The site on this target, a YCII-related domain-containing protein from Actinomycetota, posed a mixed chemical problem. Its helices and strands presented aromatic and aliphatic groups alongside charges of both signs, so a binder had to cover nonpolar surface without stranding polar groups. The binder was a nanobody, numbered here sequentially along its chain.

Target sequence: MKYAMLIYGDDSQWVDLPGEEKVKLRAEEMPRWVALFEELQKADPDVSGHELDGRTTAKVVRVRDGERIVTDGPFAETKEVVGGVFLADLPDLDEAIRLASQIPVAEMGSIEIRPVVQ

Starting nanobody: QVQLVESGGGLVQAGASLRLSCAASGSDGVKFLIEVGWYRQAPGKQRELVAAIMAFGGRTNYADSVKGRFTISRDRAKNMVYLQMNSLKPEDTAVYYCNFNYILGGKGQDSWGQGTQVTVSS

This is the structural model for those sequences.
């Protein structure tokens, strides 16, 4: 079944760490990203993923009584903003949850998983 | 293969500012860009992380020694990465390297530029 994985990050804060701990953390995070992408491609060779630009580039469009209304910013006024999306055909929701939990952003943000209606 | 070219280095006095640029080319076939960053290496020392941006709304990291003075940024439309260096110190003297980490051909890869020299005199 195809799933959408929406990556929500907090673009307002950064965690400060001592330099040696940052090098260690980075050395641990990069292999995790590589392994995740390799697993996604193995599960679905046609997996798609797109990084989205920051919240200040967002536009929201509505039509009310035949009138187009355009506003700046993300639809929801929240601390976390969508920063990326993956679309992958995965065996089941449990596998989707397992893979989403390996996305490093999940440790400080959120991953929303939605089945794609086909 | 992604190819990286750094520019903007030079000789400056302590307290000055510099802006480094990293131009990326040859990104056809890159499936996912994971991270972009700046590293530096002083003579006789190991290469160290200076600043990095994780893709997909991820973290921006700075070495403790540059925090509050340096800012990493991206211009995604121009495929550029920048390092704004303010309040430069003699300790910042090094060759600065740009690094892209990405997925190409189903495998994790990274690319490094040849570096740009920054020299800060007292």

All structures and outcomes below were computed, and no affinity was measured. Each trial made replacements in the nanobody and was compared with the reference, the best design up to that point.

## Trial 1: Positions 34, 55 and 99

The predicted outcome for I34W, A55L and N99H together, relative to the starting design, was a loss. I34 in CDR1 had packed against target M30, W33 and F37, while A55 and N99 had only grazed the target. All three side chains grew, so crowding was plausible, but the variant could not be placed reliably and no single cause could be identified.

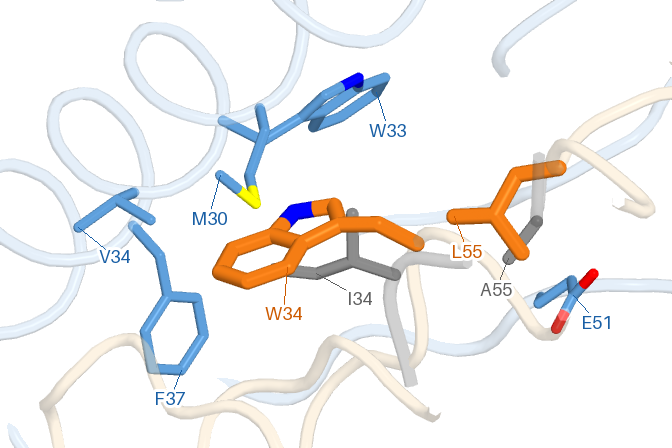
I34W and A55L near target M30, W33, F37 and E51, with old side chains gray, new ones orange and target residues blue. Here and below, any dashes link polar atoms that lie close in one sampled model; the text follows the consensus of the predictions, so the two can differ.

## Trial 2: Positions 34, 56 and 106

I34L, F56I and G106I together appeared detrimental to predicted binding. F56 in CDR2 had lain among target I7, W33, F37 and F86, with its backbone hydrogen-bonded to target E51. Isoleucine may have filled that space poorly, but the other replacements and the lack of a dependable pose left this uncertain.

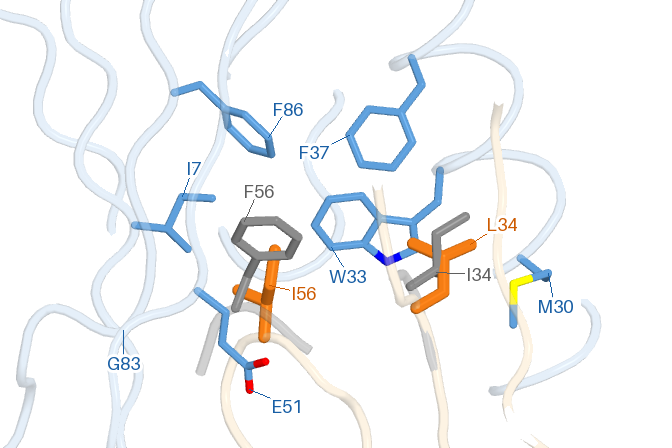
F56I and I34L with target I7, M30, W33, F37 and F86.

## Trial 3: Positions 32, 34 and 59

The variant carrying F32L, I34F and R59K was predicted to bind more weakly than the reference. F32 had rested on target F37, G49 and F86, and R59 had formed a salt bridge with target E29. Again no trustworthy pose emerged. Every variant so far had altered I34, but never alone, so its role remained unresolved.

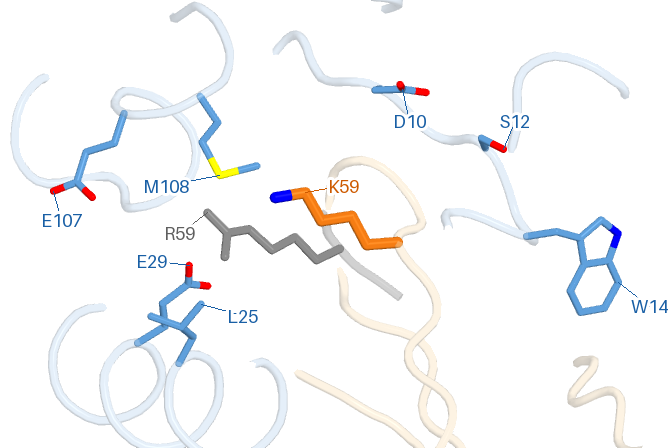
R59K with target W14, E29 and M108.

## Trial 4: Position 61

With N61E, predicted recognition of the target continued essentially unaltered. N61 in CDR2 had packed on target W14 and hydrogen-bonded to it, whereas the glutamate merely brushed target K22. New contacts elsewhere, including a hydrogen bond from the G108 backbone to target E38, may have offset the loss. The starting design remained the reference.

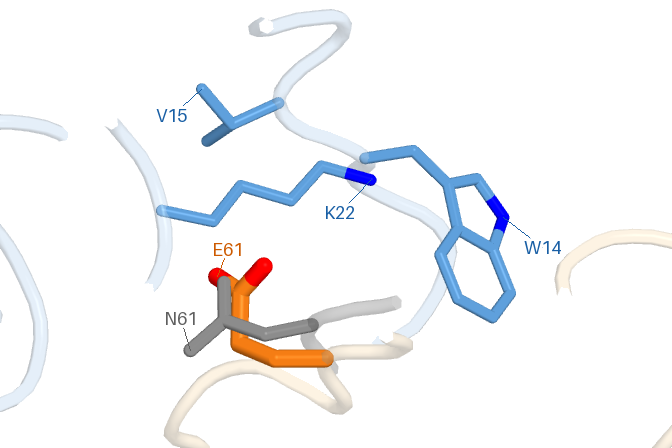
N61E with target W14, V15 and K22.

## Trial 5: Positions 59, 103 and 108

The computed outcome for R59Y, I103W and G108H together was a gain. Y59 gave up the arginine's salt bridge but packed on target W14 and E29. In CDR3, W103 kept the isoleucine's contacts with target V34 and F37, reached E38 and hydrogen-bonded to Q41. H108 packed on target V34, which the glycine had scarcely touched.

Aromatic rings bearing polar atoms plausibly suited these partly polar surfaces, although the credit could not be divided. All three replacements entered the reference.

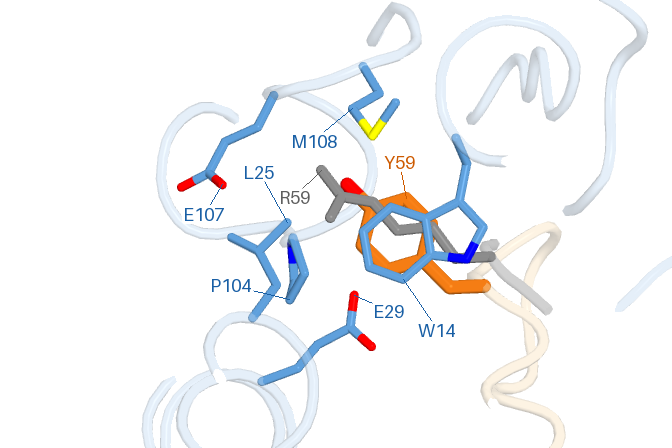
R59Y with target W14, L25, E29 and M108.

## Trial 6: Position 61

N61E, made in the new reference, appeared beneficial to predicted binding. Here N61 had only marginal contact with target W14, K22 and R26. The glutamate packed on W14, hydrogen-bonded to it and formed a salt bridge with K22, and it was carried forward.

The same replacement had been neutral in trial 4. The intervening changes had probably positioned it better and left less to lose by removing the asparagine, showing how a residue's value can depend on its background.

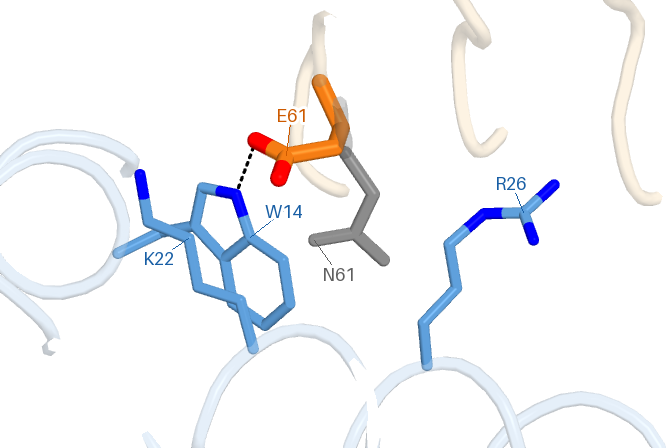
N61E with target W14, K22 and R26.

## Trial 7: Position 58

The G58L variant was predicted to bind more strongly than the reference. Glycine at this CDR2 position had barely reached target D11 and V105. Leucine packed against target I7, Y8, G9, G83 and V105, apparently filling a nonpolar space beside residues that lack side chains of their own. M54 also gained contact with target W14 and R26, although the framework's Y39 lost its hydrogen bond to R26. G58L joined the reference.

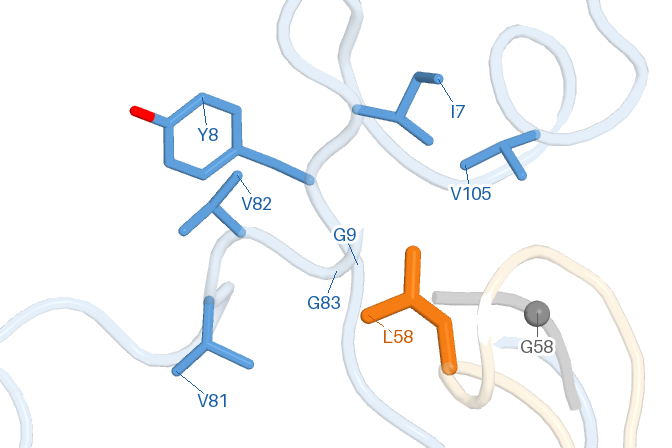
G58L with target I7, Y8, G9, G83 and V105.

## Trial 8: Position 57

With G57H, predicted recognition deteriorated sharply. G57 had made only a glancing contact with target E51. The histidine packed on target W14, but the whole pose shifted, and M54 lost target W14 while L58 lost target I7. Unlike its neighbor, this glycine may have been needed for its small size or backbone freedom.

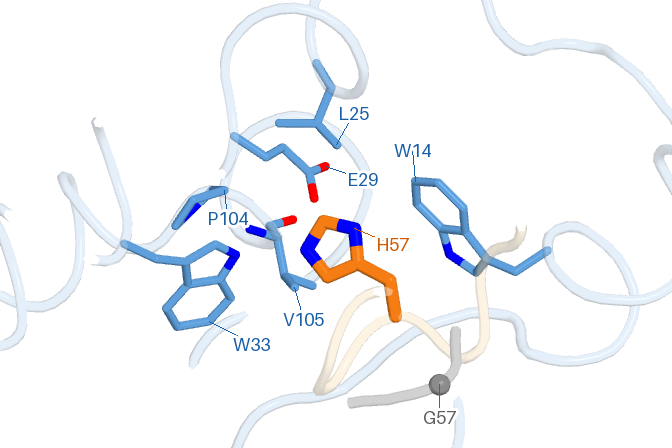
G57H with target W14, E29, W33 and V105, the old binder laid onto the new pose.

## Trial 9: Positions 32, 60 and 61

The modelled outcome for F32L, T60R and E61W together was a large loss. L32 kept target F37, G49 and F86 but no longer reached W33. R60 exchanged the threonine's backbone hydrogen bond to target D11 for one to V15, and packed on W14. W61 packed on target V15 and K22, without the glutamate's salt bridge or hydrogen bond. The new packing seemingly could not repay these losses, though no replacement was isolated.

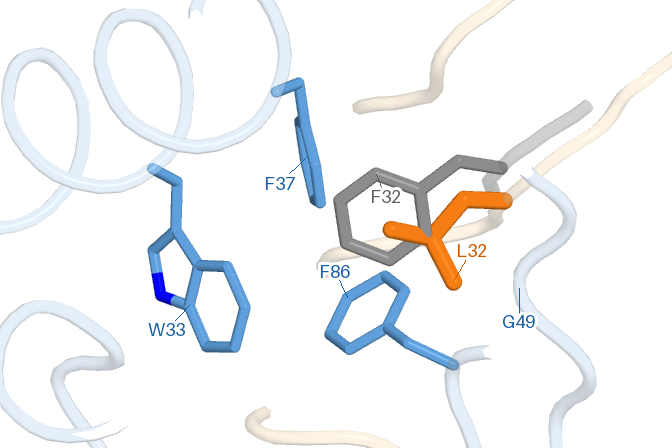
F32L with target W33, F37, G49 and F86.

## Trial 10: Position 35

E35I appeared strongly detrimental to predicted binding. E35 in CDR1 had formed a salt bridge with target R26 and packed on M30, while lying close to the like charge of E29. Isoleucine removed that potential repulsion and packed on R26 and M30, but could not pair with the arginine. M54 also lost target W14 and E29. The salt bridge was probably worth more than the repulsion cost.

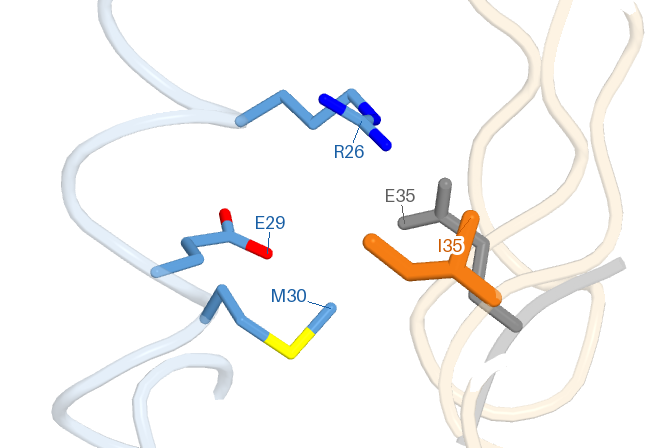
E35I with target R26, E29 and M30.

## Trial 11: Position 56

The F56Y variant was predicted to bind far more weakly than the reference. Tyrosine kept most of the phenylalanine's partners, including target I7, W33 and F86, but lost G49, and M54 lost target W14 and R26. The contacts only partly explained so large an effect. A hydroxyl in a snug, largely nonpolar space may have needed room and a hydrogen-bonding partner that were unavailable.

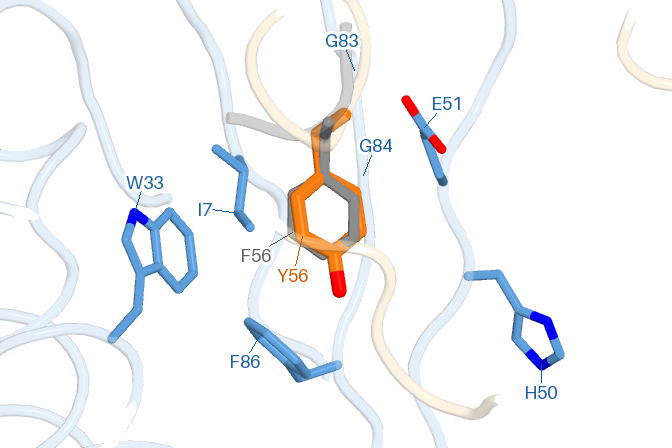
F56Y with target I7, W33, H50, E51 and F86.

## Trial 12: Position 58

With L58M, predicted recognition deteriorated greatly. Methionine touched the same target residues as leucine, so its own contacts offered no explanation. The neighboring Y59, however, lost its packing on target D10 and Q13 and its hydrogen bond to Q13. Branched leucine may have held this loop in place better than the longer, more flexible methionine.

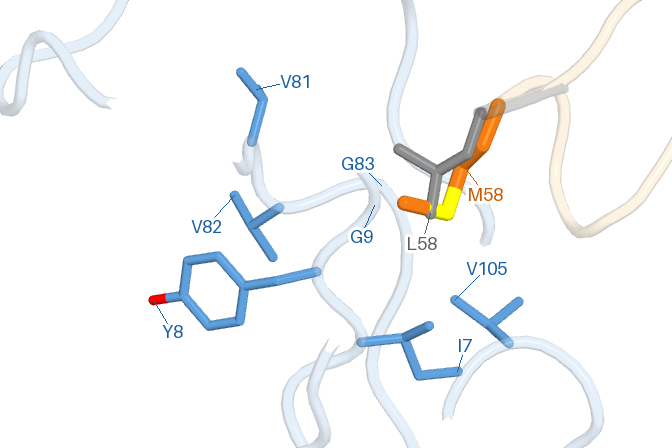
L58M with target I7, Y8, G9, G83 and V105.

## Trial 13: Position 35

The computed outcome for E35Y was a large loss. Like isoleucine before it, tyrosine packed on target R26 and M30 but gave up the salt bridge. L58 also lost target I7 and Y8. Two quite different uncharged side chains had now fared similarly, strengthening the inference that the negative charge mattered.

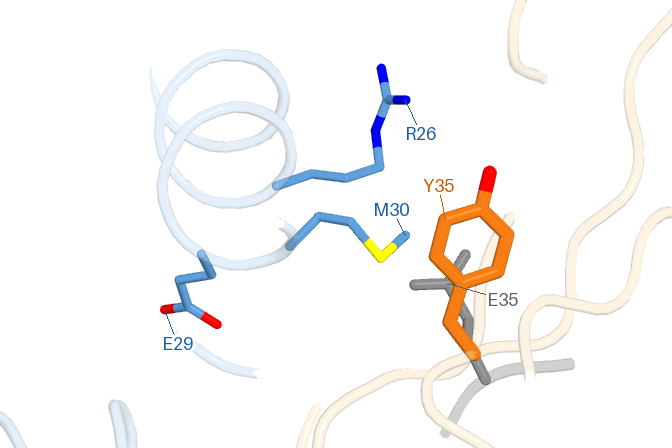
E35Y with target R26, E29 and M30.

## Trial 14: Positions 58, 60 and 61

L58G, T60I and E61N together appeared severely detrimental to predicted binding. G58 retained only a faint contact with target V105, I60 lacked the backbone hydrogen bond to target D11, and N61 packed on target K22 without a salt bridge. The pose also shifted. Reversing two earlier gains plausibly accounted for much of the loss, leaving the effect of T60I unknown.

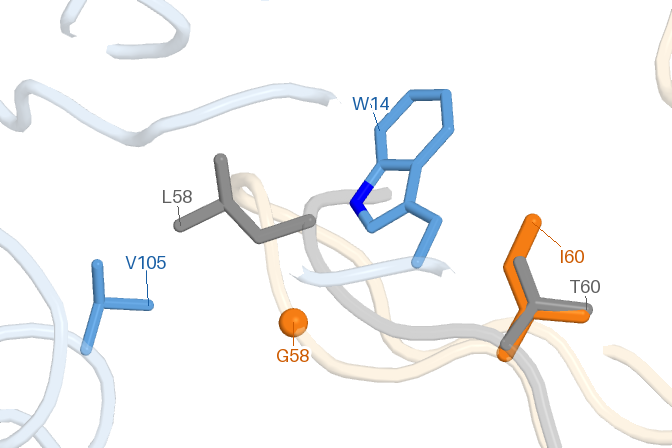
L58G and T60I with target W14 and V105, the old binder laid onto the new pose.

## Trial 15: Position 54

The M54S variant was predicted to bind much more weakly than the reference. M54 in CDR2 had packed against target W14, R26 and E29, whereas serine made no lasting contact, and L58 lost target I7 and Y8. Methionine's long, pliable side chain probably spanned a gap that serine left open.

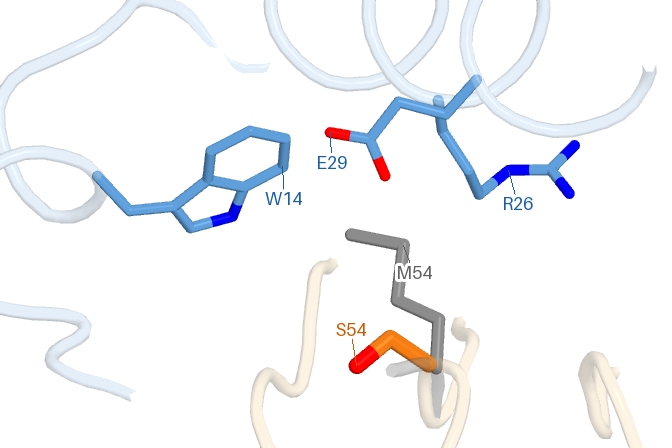
M54S with target W14, R26 and E29.

## Trial 16: Position 106

With G106Y, predicted recognition deteriorated. Tyrosine preserved this CDR3 position's backbone hydrogen bond to target Q41 and added packing on Q41 and P45, but W103 lost target V34. The added bulk may have disturbed the loop and pulled the tryptophan out of position.

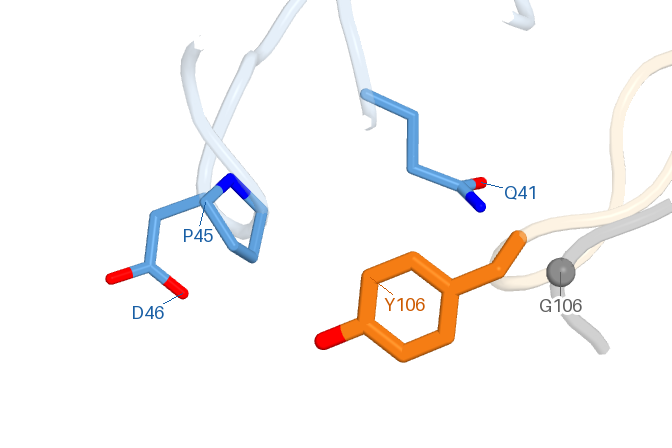
G106Y with target Q41, P45 and D46.

## What the predictions favored

The best design was the reference established in trial 7, carrying G58L, R59Y, N61E, I103W and G108H. It had a confidently modelled interface and was predicted to bind far better than the starting nanobody.

Final sequence: QVQLVESGGGLVQAGASLRLSCAASGSDGVKFLIEVGWYRQAPGKQRELVAAIMAFGLYTEYADSVKGRFTISRDRAKNMVYLQMNSLKPEDTAVYYCNFNYWLGGKHQDSWGQGTQVTVSS

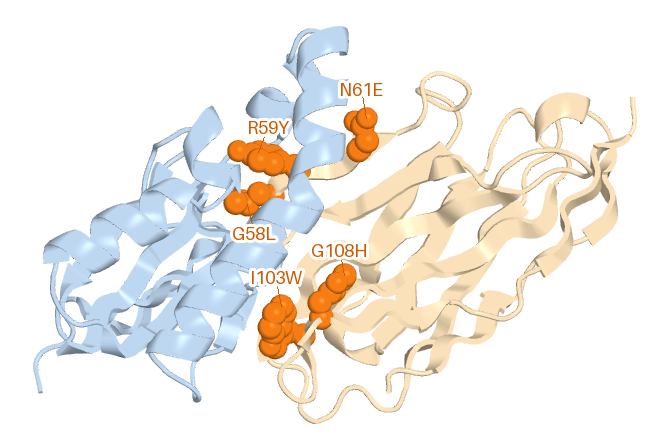
The whole final complex, with the target pale blue, the binder pale orange and side chains that differ from the start as orange spheres.

The predictions favored a closely fitted nonpolar center in CDR2: phenylalanine at 56 against target I7, W33 and F86, leucine at 58 against target I7 and V105, and methionine at 54 against target W14. Around it they favored glutamates at 35 and 61, paired with target R26 and K22, the latter pairing helping only after other changes. Y59, W103 and H108 were favored as a group, adding aromatic packing and hydrogen bonds to target Q13 and Q41. F32 and I34 covered the target helix around W33, and the framework's R74 and R76 paired with target E51, with R76 also reaching D53, but none of these was tested alone.

The predictions disfavored removing the charge at 35, shrinking 54 to serine and putting bulky rings on the glycines at 57 and 106. Even the conservative F56Y and L58M were costly in the models. Added bulk appeared useful where it filled available space and left the neighboring contacts largely intact.